The target is large ribosomal subunit protein uL13.

Target sequence: MISLGRKYINAENHILGRLSSYVAKYLLEGYEVYIINSEKVIVTGKWKNLVQYWNHKINERGDWIKGPFYPKRSDKILRRVIAGMLPRNNRGSNALKRLKVYLGVPDELKNIKFEVIDDCIIYNRLNTGRIKEYYTLSAIARQVGGKL

Starting binder: DDDFFLRPARNFRANLRRFMRRYRRKEARGEATEEERLLAIVKRMALADLDADMAEIYRRAAQQ

The predicted pose of the binder on its target:
């Protein structure tokens, strides 16, 4: 296997869409990418209104609580968003195999210096006035299923 | 870099359309999981954020 190297990224405070775009590019360039703190990635928007809209259309009875929405799903969700930015071919599939996404910081990676992508940091983009609401991925996951 | 956002955004839009078609079929059969519902919500929010970023870039370019 030929690898250009490894990218170690701390997802905390990174805006999901922008982070995923950078990661998709790195993967397609041939980097192996390791992402920690996936549950702390930031999603912008008025998710409460969107969740209410989708729940109403899907569940007429309003009974949408079905099982645990633990932080364990945040790594899978982030991985699937990144996968959605890759082409649907062997190049995209092979690129996705070079991606590892974690909840928190796994013990085997605790001594590694993780990078931050400044362009993705929520605090660097609040001055636009465009961002009214934002949440961590874990907060969204907890709220959708948090009345278990 | 425009190519940085355009290519991933095009992929994401196309793949999200496919995902939503499959998701709606599962939903109509009562087979959609809560994980799939959460994923659908998160993907739509991510696309809206990417679209807003691109719109802002084009707006600023038009003002200069």

Every structure and effect described here is predicted by computation, not measured.

## Mutant 1

What does M45E, in the binder's second helix, do to the starting design?

Prediction: The effect is strongly negative. Met45 lies against target Val43, Gly45 and Leu50, whereas the mutant cannot be placed reliably on the target. This largely nonpolar patch probably cannot accommodate a charge.

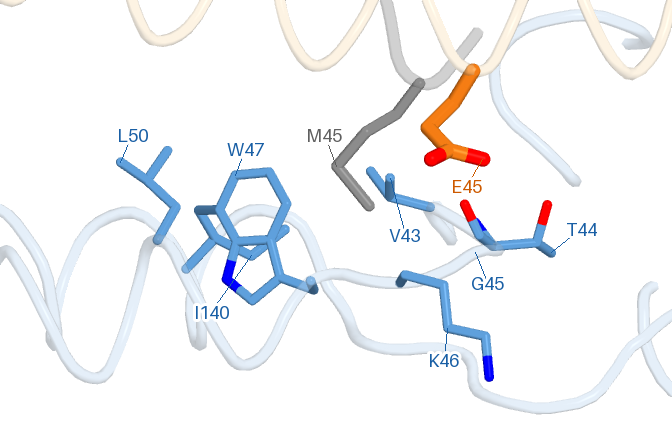
M45E is shown with the old side chain gray, the new one orange and target residues, including Val43, Gly45 and Leu50, blue. These views use one predicted model apiece and draw its polar contacts as dashes; the text goes by what most predictions agree on, which may be fewer bonds.

## Mutant 2

How does L38I+D53W, also in helix 2, compare with the start?

Prediction: The two come out about level. Ile38 keeps target Ile77 but exchanges Ile140 and Ala141 for Val144. Trp53 gives up salt bridges to target Arg18, Arg125 and Arg130, resting against Arg18 and Asp119 instead. New salt bridges elsewhere, from binder Glu35 to target Arg80 and binder Arg60 to target Asp119, may compensate.

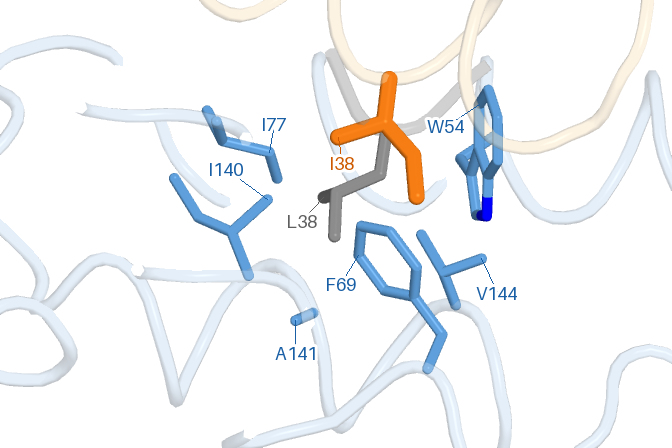
L38I is shown with target Ile77, Ile140, Ala141 and Val144.

## Mutant 3

What follows from F12V in helix 1?

Prediction: The mutant falls far behind the start, with no dependable binding arrangement. Phe12 covers target Val81, Gly84 and Met85, and its backbone hydrogen-bonds to that of Gly84. Valine is probably too short to replace the ring, and it also favors helices less.

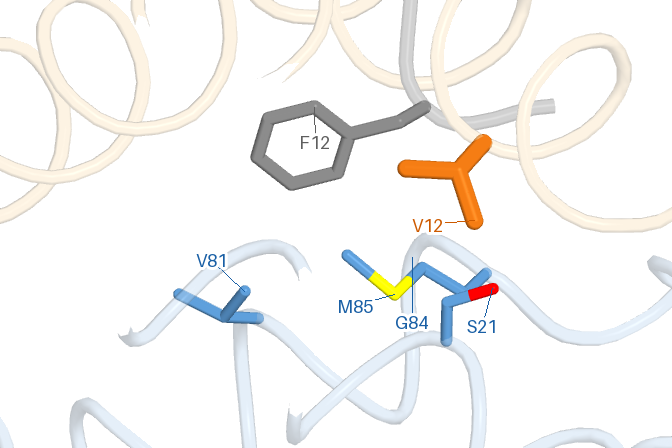
F12V appears beside target Val81, Gly84 and Met85.

## Mutant 4

E34L removes a charge from helix 2. What is the result?

Prediction: The effect is roughly neutral, and the start remains the running best. Glu34 only grazes target Trp64 and Val144, while leucine settles against Ile65 and Tyr70. The added nonpolar contact brings no evident benefit.

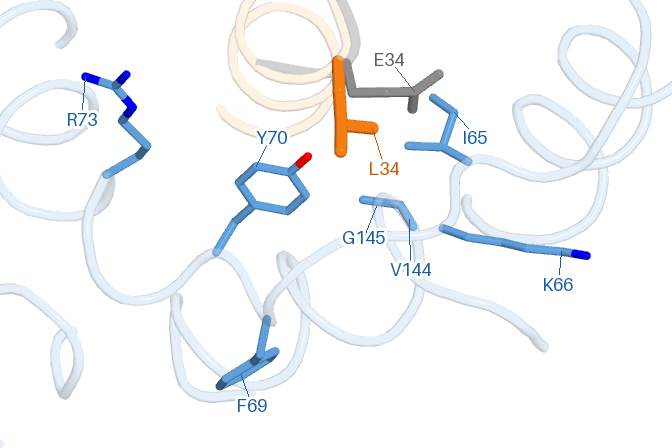
E34L is drawn with target Ile65, Tyr70 and Val144.

## Mutant 5

How does the design fare with L50H in helix 2?

Prediction: It comes out far behind. Binder Leu50 sits over target Gly17, but histidine makes only faint contact with Ser21. Glycine leaves room for a close approach, and a nonpolar leucine plausibly fills that space better than a polar ring.

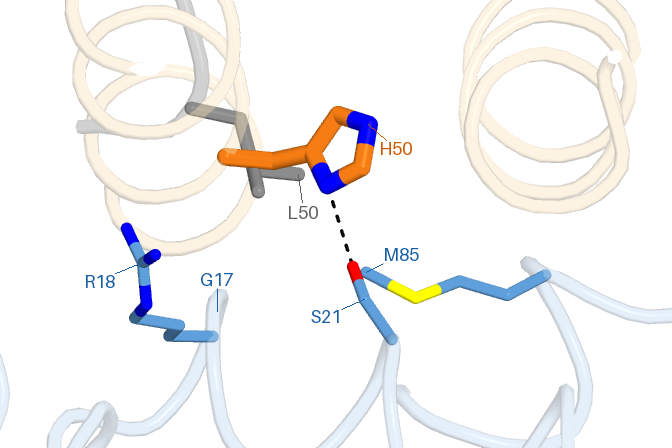
L50H is shown near target Gly17, Ser21 and Met85.

## Mutant 6

What happens with E27W+K43L, one mutation in each helix?

Prediction: The effect is negative. Trp27 reaches target Lys57, where Glu27 has no steady partner, and Leu43 firms up a marginal contact with target Val81. Binder Leu39, however, loses target Ile77. The contacts do not clearly explain the decline, and neither mutation can be blamed alone.

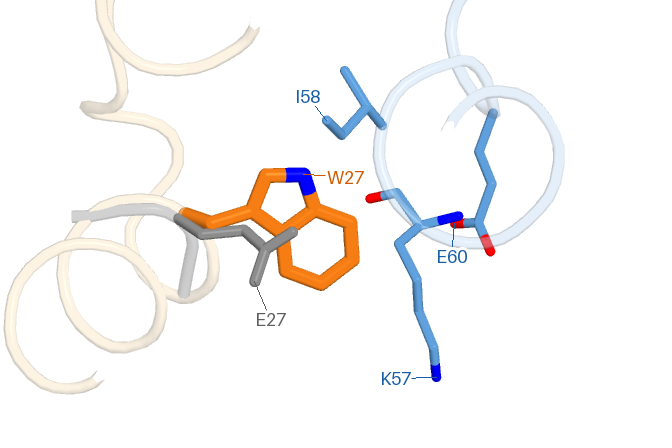
E27W appears with target Lys57, Ile58 and Glu60.

## Mutant 7

V42F enlarges a side chain in helix 2. Where does this mutant rank?

Prediction: It comes out behind the start. Phe42 retains valine's contacts with target Ile77 and Leu137 and adds Ile140, but binder Met45 loses target Gly45. The ring may be too bulky, disturbing its neighbor's fit.

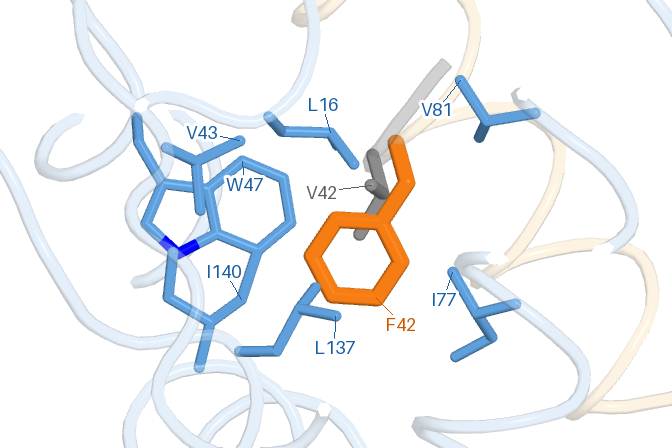
V42F is drawn among target Ile77, Leu137 and Ile140.

## Mutant 8

What is the effect of P8A in helix 1?

Prediction: It is positive, making this mutant the running best. Ala8 keeps proline's contact with target Met85 but drops Ser21. Binder Phe4 shifts from target Tyr22 to Ala24 and Leu28, while binder Asn11 loses its hold on Met85. Alanine supplies the backbone NH that proline lacks, so a more regular helix may explain the gain.

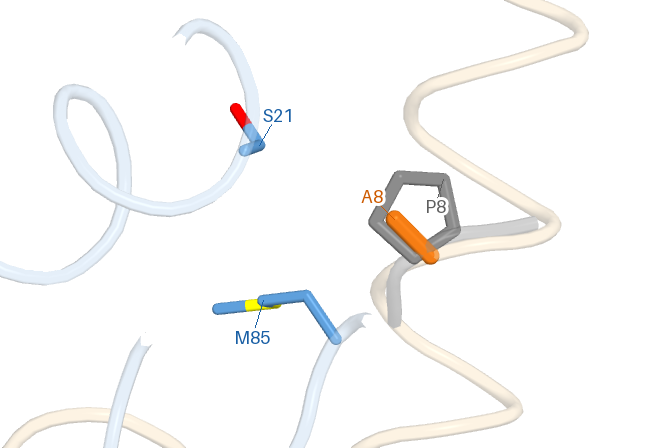
P8A is shown beside target Ser21 and Met85.

## Mutant 9

With P8A carried forward, what does E56I do in helix 2?

Prediction: The ranking is essentially unchanged, and the mutation is not kept. The salt bridge from Glu56 to target Arg130 gives way to a glancing contact, suggesting that this charge pair contributes little.

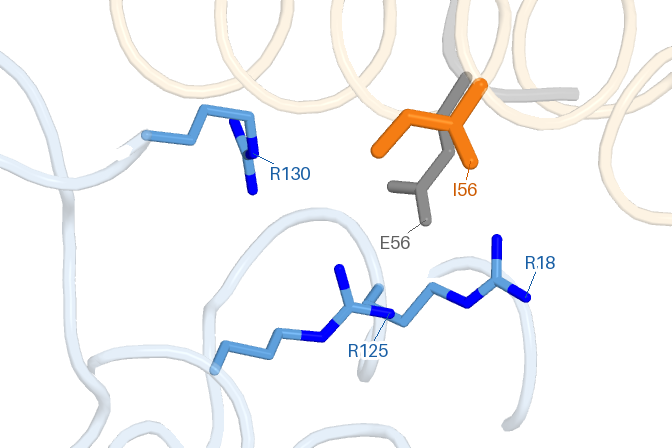
E56I appears with target Arg18, Arg125 and Arg130.

## Mutant 10

N15D adds a charge to helix 1. How does it compare with the running best?

Prediction: The mutant comes out ahead, and N15D is kept. Asn15 hydrogen-bonds to the target's Gly84 backbone and touches Arg88, whereas Asp15 simply rests against Gly84. Binder Asn11 regains its hydrogen bond to the target's Met85 backbone. That recovery may help, as may a negative charge near target arginines, although Asp15 forms no salt bridge here.

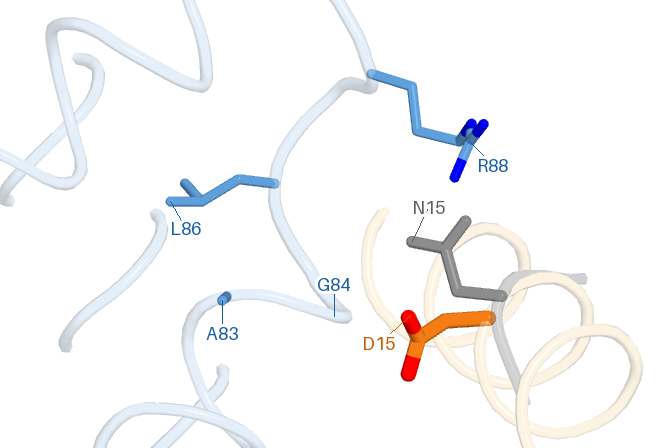
N15D is drawn with target Gly84, Leu86 and Arg88.

## Mutant 11

What comes of D15Y+E35Q, which alters both helices?

Prediction: The effect is large and negative. Tyr15 still meets target Gly84, but Gln35 loses glutamate's salt bridge to target Arg73 and finds no steady partner. Both mutations remove negative charge facing a basic target, a plausible cost that cannot be divided between them.

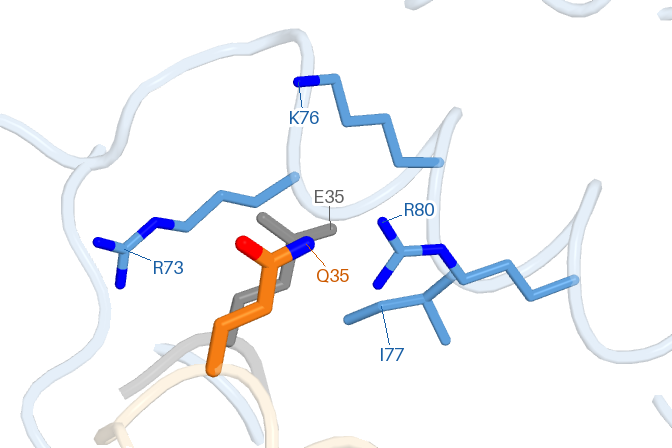
E35Q is shown with target Arg73, Lys76 and Arg80.

## Mutant 12

D49R+A61R puts two arginines into helix 2. What is the outcome?

Prediction: The pair comes out ahead and joins P8A and N15D in the running best. Asp49 hydrogen-bonds to target Thr44, while Arg49 lies along Thr44 and Ile131, probably using its long aliphatic stem. Binder Phe5 and Ala8 also gain target Arg18 and Ser21, respectively. Position 61 has no steady target contact before or after, but a contribution from it cannot be excluded.

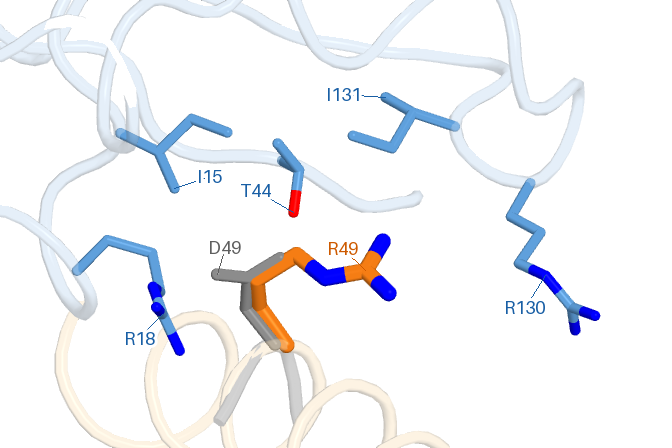
D49R appears beside target Thr44, Arg130 and Ile131.

## Mutant 13

How does E34K+I41A, in helix 2, perform?

Prediction: It lands far behind the running best, and its placement on the target is uncertain. Ile41 spans target Leu50 and Val144, which alanine is unlikely to manage. Glu34 only brushes the target loop around Lys66, where a lysine might be repelled. Either mutation, or both, could be responsible.

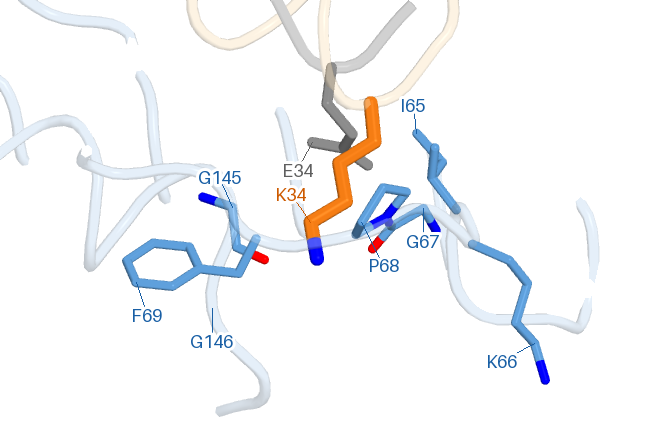
E34K, laid onto the earlier design's pose, is shown near target Ile65, Lys66 and Gly67.

## Mutant 14

What does an arginine in each helix, E27R+K43R, change?

Prediction: The mutant comes out about even and is not kept. Position 27 loses the salt bridge it now has with target Lys57. Arg43, like lysine, sits near the positive charge of target Arg80, and it adds contact with Val81. A new salt bridge from binder Asp15 to Arg80 may offset the loss.

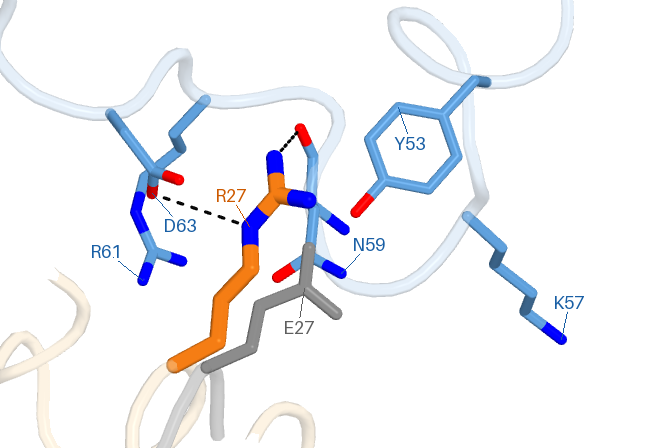
E27R is drawn with target Tyr53, Lys57 and Arg61.

## Mutant 15

Where does N11M+F12V, in helix 1, leave the design?

Prediction: The effect is strongly negative, and no reliable complex emerges. Methionine cannot reproduce Asn11's hydrogen bond to the target's Met85 backbone, and valine removes the ring lying over Val81, Gly84 and Met85. F12V alone causes a large drop in mutant 3, so this says little about N11M.

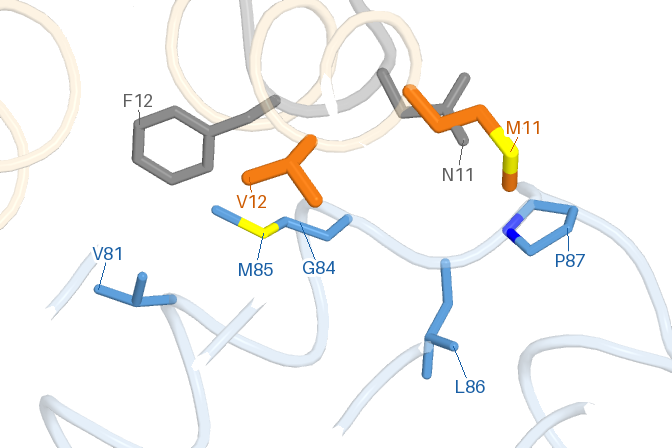
N11M+F12V, laid onto the earlier design's pose, appears with target Val81, Gly84 and Met85.

## Mutant 16

What happens when R49V shortens a side chain in helix 2?

Prediction: The mutant trails the running best. Valine loses arginine's contact with target Ile131 and only skims Thr44 and Ile15. Reach seems to matter here, which would also fit the result with the shorter aspartate.

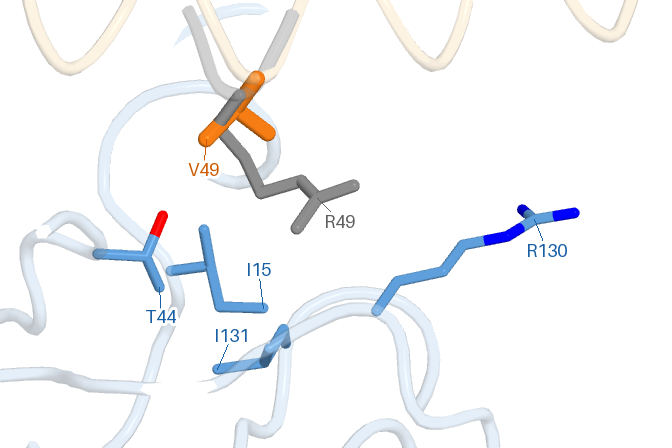
R49V is shown with target Ile15, Thr44 and Ile131.

## Mutant 17

How does F12L+L38A, trimming a side chain in each helix, fare?

Prediction: It comes out far behind, without a trustworthy position on the target. The Phe12 ring is gone, as is the Leu38 side chain that nestles among target Ile77, Ile140, Ala141 and Val144. Lost nonpolar contact is the likely cause, though each mutation's share is unknown.

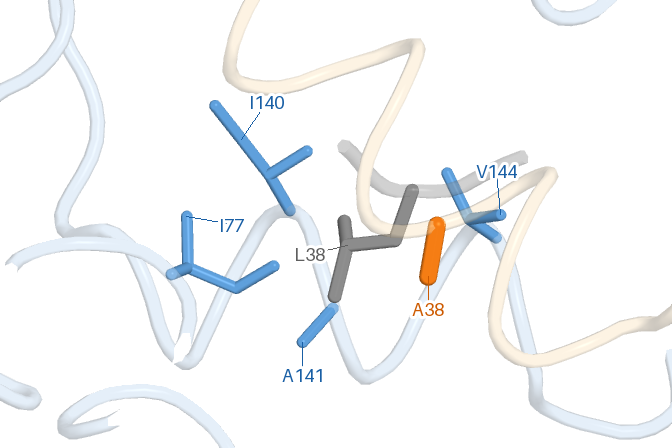
L38A, laid onto the earlier design's pose, is drawn with target Ile77, Ile140, Ala141 and Val144.

## What the predictions favor

The overall best is mutant 12, carrying P8A+N15D+D49R+A61R, which comes out far ahead of the start in the prediction.

Final binder: DDDFFLRAARNFRADLRRFMRRYRRKEARGEATEEERLLAIVKRMALARLDADMAEIYRRRAQQ

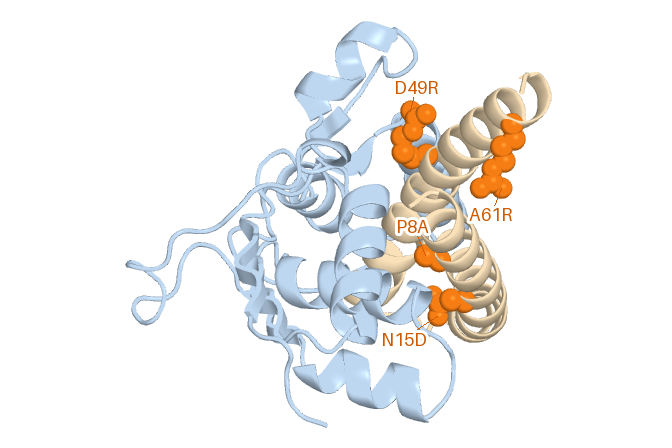
The final complex shows the target in pale blue, the binder in pale orange and the side chains that differ from the start as orange spheres.

In the binder's first helix, the predictions favor phenylalanine at 12, over target Val81, Gly84 and Met85. Around it, they prefer alanine to proline at 8 and aspartate to asparagine at 15.

In the second helix, they favor nonpolar side chains of fitting size: Val42 against target Ile77 and Leu137, Met45 by target Val43 and Gly45, and Leu50 over target Gly17. Binder Leu38 and Ile41 probably help carry this surface too, though the evidence comes only from paired mutations. Position 49 does best with a long arginine that reaches target Thr44 and Ile131.

The predictions disfavor shrinking binder Phe12, enlarging Val42, placing charged or polar groups at 45 or 50, and removing the acids at 15 and 35 together. Gaining a contact at 34 or losing the salt bridge at 56 makes little difference, so predicted binding seems to depend more on the fit of the central side chains than on contacts at the edge.